The target is a sulfhydryl oxidase from Phytophthora: MGFFTRSMPDKEEKECPVNRETLGNATWALLHTMGLAYPDKPSPEYQAKARTFMETLALLYPCGYCAEDFQKEVAKNPPRVNSRTTFSLWLCEQHNLVSIKLDKPTFECTMANLEERWWTGKPGCQSEK

The starting minibinder is: MKFDIKKYGYIDRILLEAYEFLEEVFKEQLKKEKDPKIRKMLKEFLEDLEEFVEEYLKRRRKR

A model of the two together, with the target as the first chain:
Amino acid sequence: MGFFTRSMPDKEEKECPVNRETLGNATWALLHTMGLAYPDKPSPEYQAKARTFMETLALLYPCGYCAEDFQKEVAKNPPRVNSRTTFSLWLCEQHNLVSIKLDKPTFECTMANLEERWWTGKPGCQSEK
Amino acid sequence: MKFDIKKYGYIDRILLEAYEFLEEVFKEQLKKEKDPKIRKMLKEFLEDLEEFVEEYLKRRRKR
């Protein structure tokens, strides 16, 4: 856990250890997008794949304490992979559990809020160039 | 880099940048991992991750 030390004057070094906050942000961006892209009526095979993906992520996550904690949460409350709605809300709930442990604000878990945040974006965020 | 970021809108770029970062993280982890069982898990995970991103882009264009 000490590998994220900010002792260097230059923040652009390529060989710095992975920033824990950056890793977390990228992971949640991927997971929320996965939930919003998930089928409304997934096949049993697709559901098994999603469960395996989440279990494997928990085992491999490159923060041992974080990984161990997430493994316990997944075992206690397995991913709800039976539909797009249940999976998206499950991911939101898991994200909030992490936010609470980090003393950060929680997110209001509704499909409308999740779609605005991670799928359609707020006005202005969709301005493409 | 596997995807040409310039060809995608803002929302898709968020996913693609996250994917690129995570792929690098897990690839670096794979380089260091010596346990054959864990190496196999990492390789399969990286394949699943790439497959998801490709599937997402297909679905995004349909909608």
């Amino acid at each position: 856990m000490g590998f994220f030390t900010r002792s260097m004057p230059d923040k652009e070094e390529k060989e710095c250890p992975v920033n824990r906050e950056t890793l977390g942000n990228a992971t949640w961006a991927l997971l929320h997008t996965m939930g919003l892209a998930y089928p409304d009526k997934p096949s049993p095979e697709y559901q098994a794949k999603a469960r395996t993906f989440m279990e494997t992520l928990a085992l491999l996550y490159p923060c041992g304490y974080c990984a161990e904690d997430f493994q316990k949460e997944v075992a206690k409350n397995p991913p709800r992979v039976n539909s797009r709605t249940t999976f998206s809300l499950w991911l939101c709930e898991q994200h909030n559990l992490v936010s609470i442990k980090l003393d950060k604000p929680t997110f209001e878990c509704t499909m409308a809020n999740l779609e605005e945040r991670w799928w359609t974006g707020k006005p202005g965020c969709q301005s493409e160039k | 880099m596997k995807f040409d970021i310039k060809k995608y809108g803002y929302i898709d770029r968020i996913l693609l940048e996250a994917y690129e970062f995570l792929e690098e993280v897990f690839k670096e982890q794979l380089k260091k991992e010596k346990d054959p069982k864990i190496r196999k898990m990492l390789k399969e995970f990286l394949e699943d991750l790439e497959e998801f991103v490709e599937e997402y882009l297909k679905r995004r264009r349909k909608r």

The binder lays two helices across a largely helical, hydrophobic site. Its first helix meets target A26, L30 and P62, its second meets F53, L60 and T33, and both reach W119. Every structure and outcome here is computed, and no binding has been measured.

## Trial 1: Positions 49 and 52

The substitutions are L to V at position 49, which touches target L30 and F53, and F to V at 52, which touches L30, T33 and M34. Together they are predicted to be harmful. V49 keeps its partners, while V52 trades T33 for F53. The smaller side chains probably fill this hydrophobic patch less well.

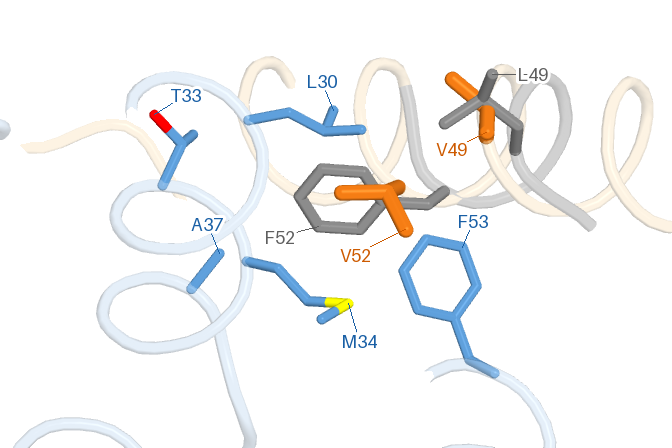
L49V and F52V near target L30, T33, M34 and F53, with old side chains gray, new ones orange and target residues blue. Each close-up shows one of several predicted models, with close polar atoms joined by dashes; a bond that most other predictions lack is treated as absent in the text.

## Trial 2: Positions 11 and 55

I to V at position 11 shortens a side chain resting on target W119 and T120, and E to Q at 55 neutralizes one that grazes Y46. The pair is predicted to be harmless, with no real gain, and is not kept. V11 only brushes its neighbors, and Q55 still grazes Y46.

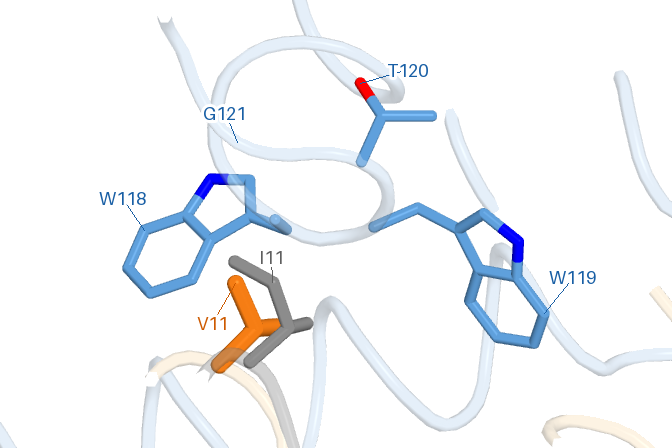
I11V beside target W118, W119, T120 and G121.

## Trial 3: Position 5

I to L at position 5 alters a loop residue with no lasting target contact. This is predicted to be helpful, and L5 joins the best design so far. It makes no lasting contact either, so the interface does not explain the gain.

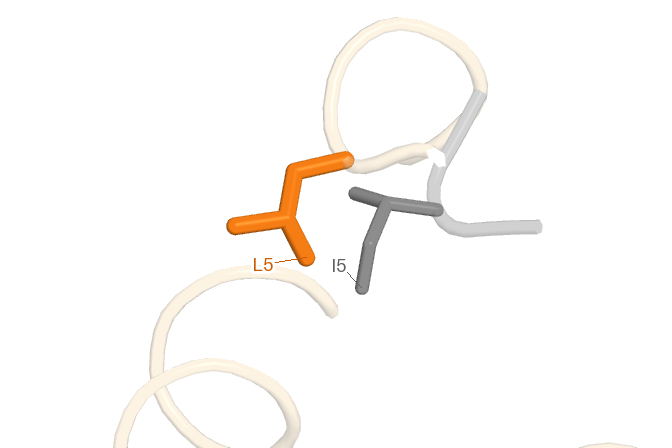
I5L, with no target residue close enough to draw.

## Trial 4: Positions 18 and 48

A to L at position 18 adds bulk against target A26. D to N at 48 removes the charge from a residue that touches target F53 and forms a salt bridge with K49. The prediction is very harmful, with no reliable placement for the binder. Crowding, the lost charge or both could be responsible.

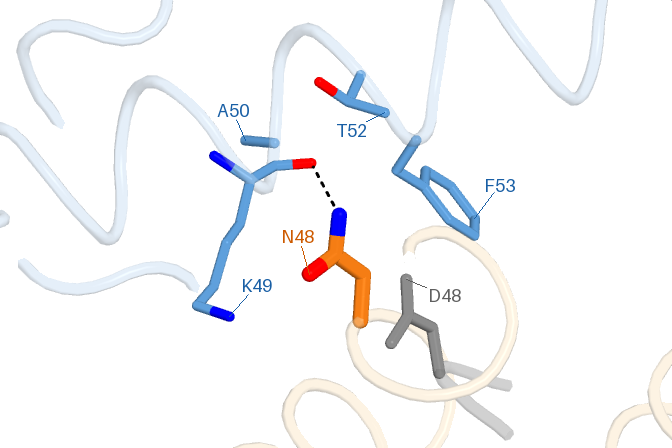
D48N near target K49, T52 and F53.

## Trial 5: Positions 41 and 42

Next come M to L at position 41, which lies against target T56 and L59, and L to Y at 42, against L60. The combination is predicted to be very helpful, and both are carried forward. L41 makes only glancing contact, while Y42 stays on L60, perhaps covering it better with its broad ring. Binder Q29 loses its hydrogen bond to the L60 backbone and rests on target P62.

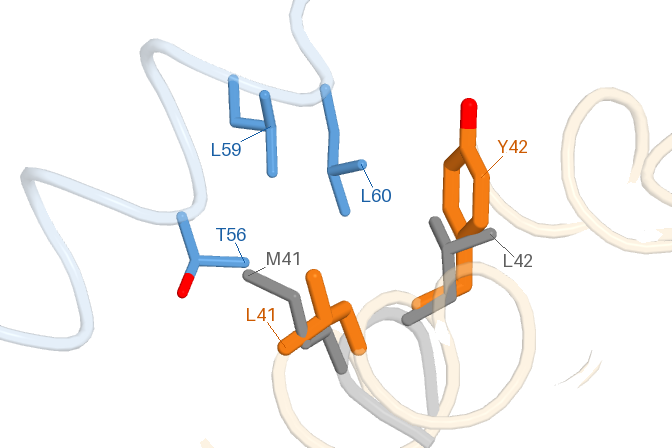
M41L and L42Y beside target T56, L59 and L60.

## Trial 6: Positions 10 and 15

Y to E at position 10 replaces a ring touching target C125, and L to V at 15 shortens a side chain on L30 and T33. These are predicted to be harmful. E10 makes a backbone hydrogen bond to target S127, but V15 and binder F52 both lose L30, and binder I11 leaves target W119 and G121. The lost packing may outweigh the new bond.

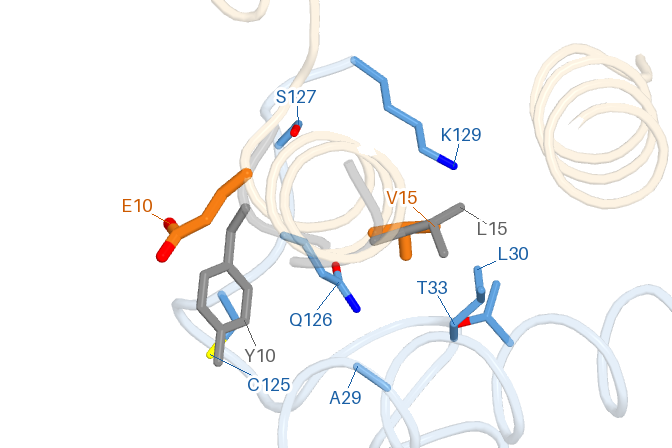
L15V and Y10E near target L30, T33, C125 and S127.

## Trial 7: Positions 10 and 18

Y to W at position 10 and A to I at 18 enlarge the residues touching target C125 and A26, respectively. Again, the predicted effect is harmful. W10 moves to target M1, and I18 adds F4. Binder I11 and F52 lose the same partners as in trial 6, suggesting that the binder sits differently.

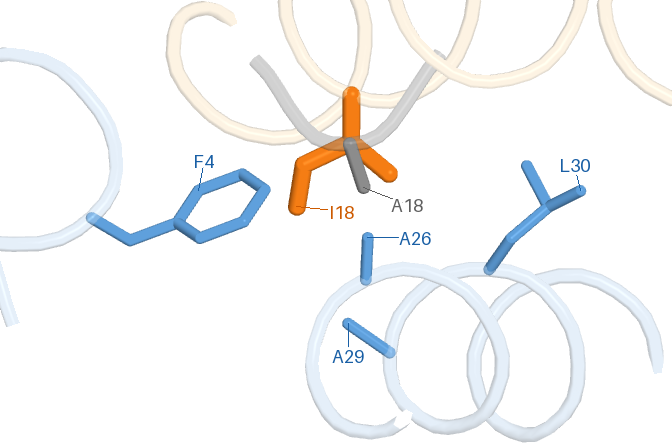
A18I among target F4, A26, A29 and L30.

## Trial 8: Positions 42 and 62

Y to L at position 42 restores the original residue against target L60, while K to R at 62 changes one with no lasting contact. This proves very harmful in the prediction. L42 still touches L60, R62 stays out of the interface, and binder Q29 regains its hydrogen bond. Losing tyrosine is the likelier cause, though it is not tested alone.

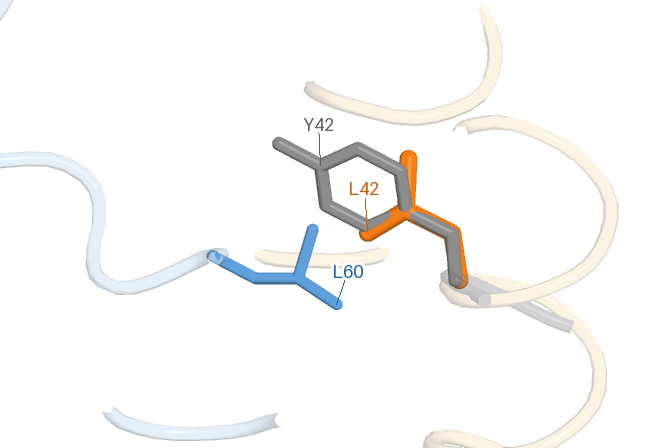
Y42L beside target L60.

## Trial 9: Position 26

F to M at position 26 replaces a ring lying on target L60 and P62. By itself, it is predicted to be very harmful. M26 keeps only L60, and binder L22 loses target A26 and L30. Aromatic rings pack well on proline, and flexible methionine may be unable to supply the same support.

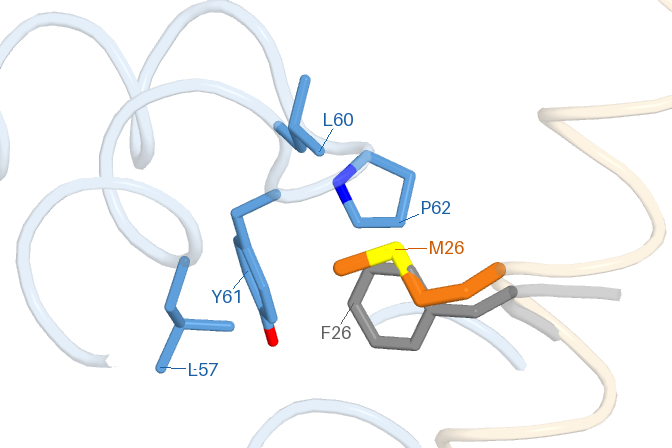
F26M near target L57, L60, Y61 and P62.

## Trial 10: Position 52

F to Y at position 52 adds a hydroxyl to the ring contacting target L30, T33, M34 and A37. The substitution is predicted to be harmful. Y52 loses A37, although it gains hydrogen bonds to T33 and to the backbone of T33 and M34. These may not repay the cost of burying a polar group.

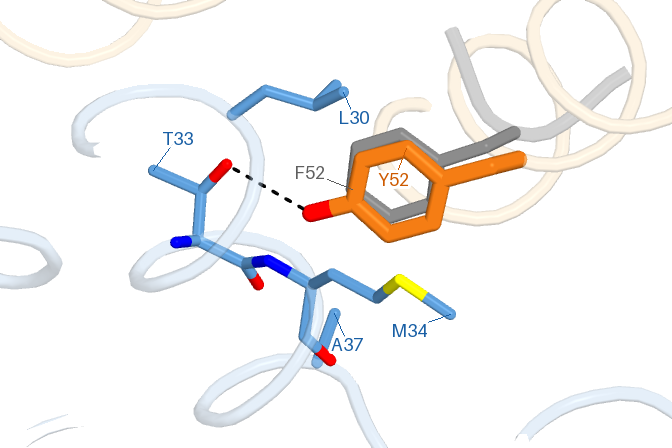
F52Y against target L30, T33, M34 and A37.

## Trial 11: Positions 42 and 49

Y to V at position 42 shrinks the side chain on target L60, and L to N at 49 makes the one on L30 polar. The pair is predicted to be very harmful, and the model cannot place the binder with confidence. Either could weaken hydrophobic packing.

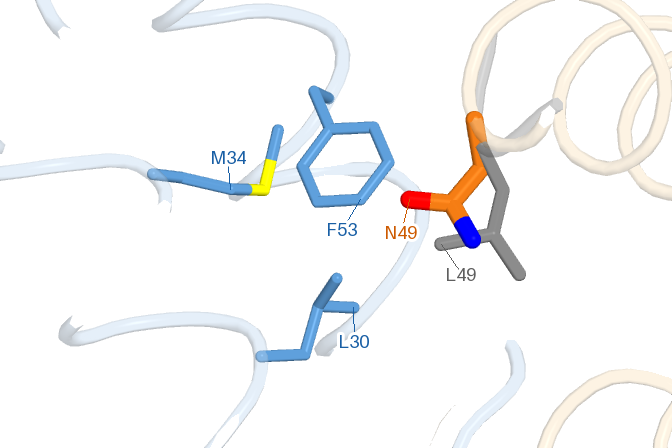
L49N laid onto the earlier design's pose, near target L30, M34 and F53.

## Trial 12: Position 52

F to K at position 52 puts a charge where the ring meets target L30, T33, M34 and A37. The predicted result is very harmful, with no dependable binding arrangement. Lysine loses the ring's surface and is probably costly to bury here.

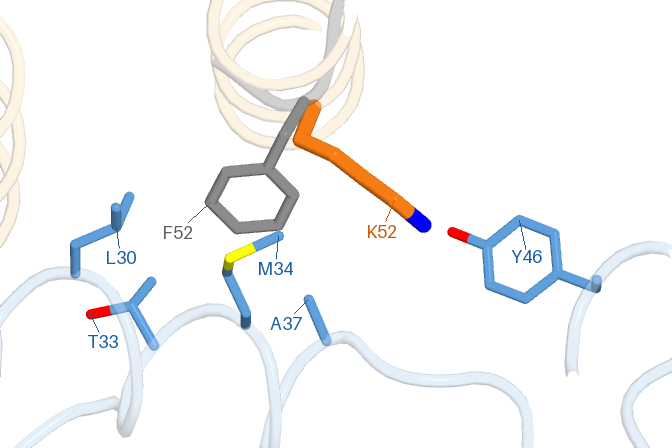
F52K laid onto the earlier design's pose, near target L30, T33, M34 and A37.

## Trial 13: Position 29

Q to L at position 29 makes the residue on target P62 nonpolar. It is predicted to be harmful. L29 touches the same proline, so the contacts offer no clear explanation.

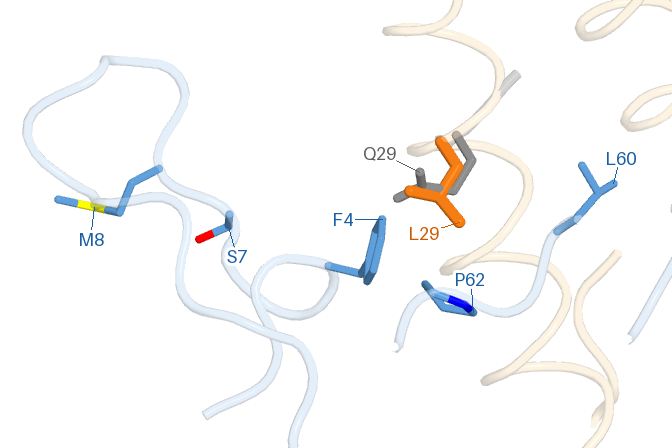
Q29L near target L60 and P62.

## Trial 14: Positions 55 and 63

E to Y at position 55 and R to Q at 63 replace two charged residues, neither in lasting contact with the target. Together they are predicted to be helpful, and both enter the best design so far. Y55 rests on target A37 and hydrogen bonds to its backbone, while Q63 reaches W119. Either contact could contribute, apparently enough to offset binder R59 approaching the like-charged target R84.

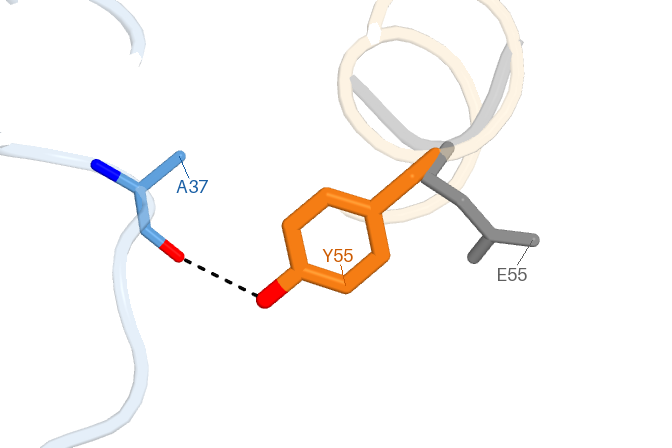
E55Y beside target A37.

## Trial 15: Positions 26 and 41

F to L at position 26 removes the ring on target L60 and P62. L to F at 41 adds one where leucine skims T56, L59 and L60. The combination is predicted to be very harmful, leaving the binder's placement uncertain. The lost ring is a suspect, given trial 9.

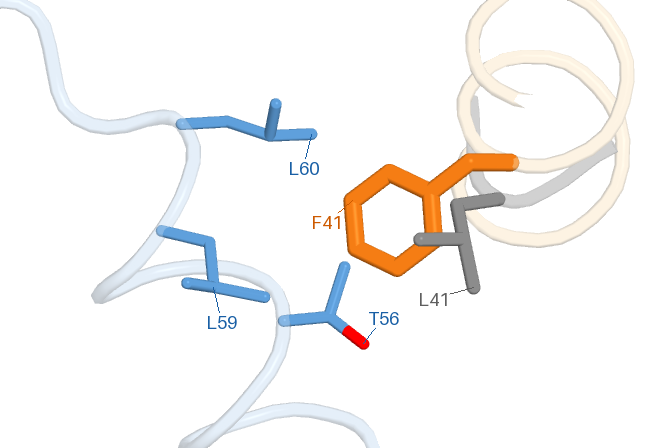
L41F near target T56, L59 and L60.

## Trial 16: Position 41

L to F at position 41 now comes alone, again replacing light contact with target T56, L59 and L60. It is predicted to be harmful. F41 settles against L59 and L60, so closer contact is not necessarily better. The milder loss suggests that removing binder F26 adds to the damage in trial 15.

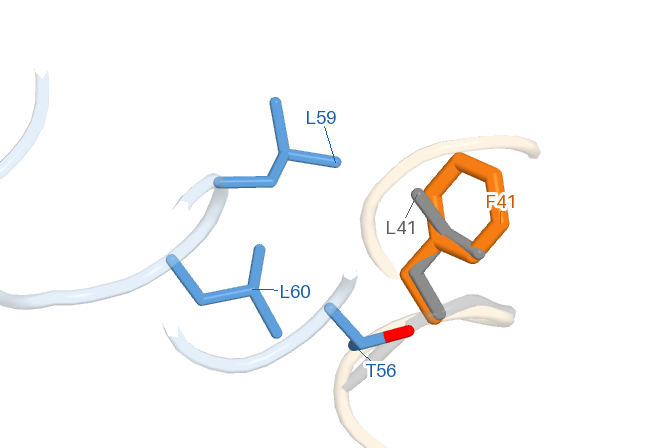
L41F beside target T56, L59 and L60.

## What this target wants

The best design overall comes from trial 14 and carries I5L, M41L, L42Y, E55Y and R63Q. It is predicted to be a large improvement on the start, with a confidently modelled interface.

Its sequence is: MKFDLKKYGYIDRILLEAYEFLEEVFKEQLKKEKDPKIRKLYKEFLEDLEEFVEYYLKRRRKQ

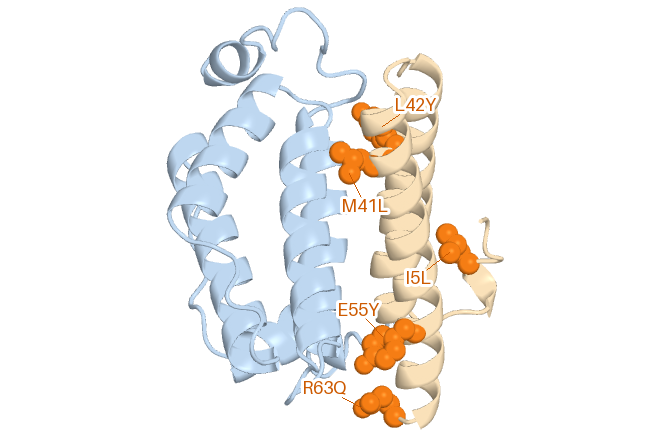
The final complex, with the target pale blue, the binder pale orange and side chains that differ from the start as orange spheres.

The predictions favor hydrophobic coverage of target L30 by binder L15, L22, L49 and F52, with binder F21 on target A26 and F45 on F53. The clearest preferences are for phenylalanine at binder position 26, against target L60 and P62, and at 52, against L30 through A37. They also favor leucine over phenylalanine at 41, glutamine over leucine at 29 and, for unclear reasons, leucine at 5.

Evidence from paired substitutions is less certain, but supports binder Y42 on target L60, Y55 on A37 and Q63 on W119, along with keeping A18 small and retaining Y10 and D48. The predictions argue against shrinking the central hydrophobic side chains, putting a hydroxyl or charge at 52, or assuming that an extra hydrogen bond makes a better design.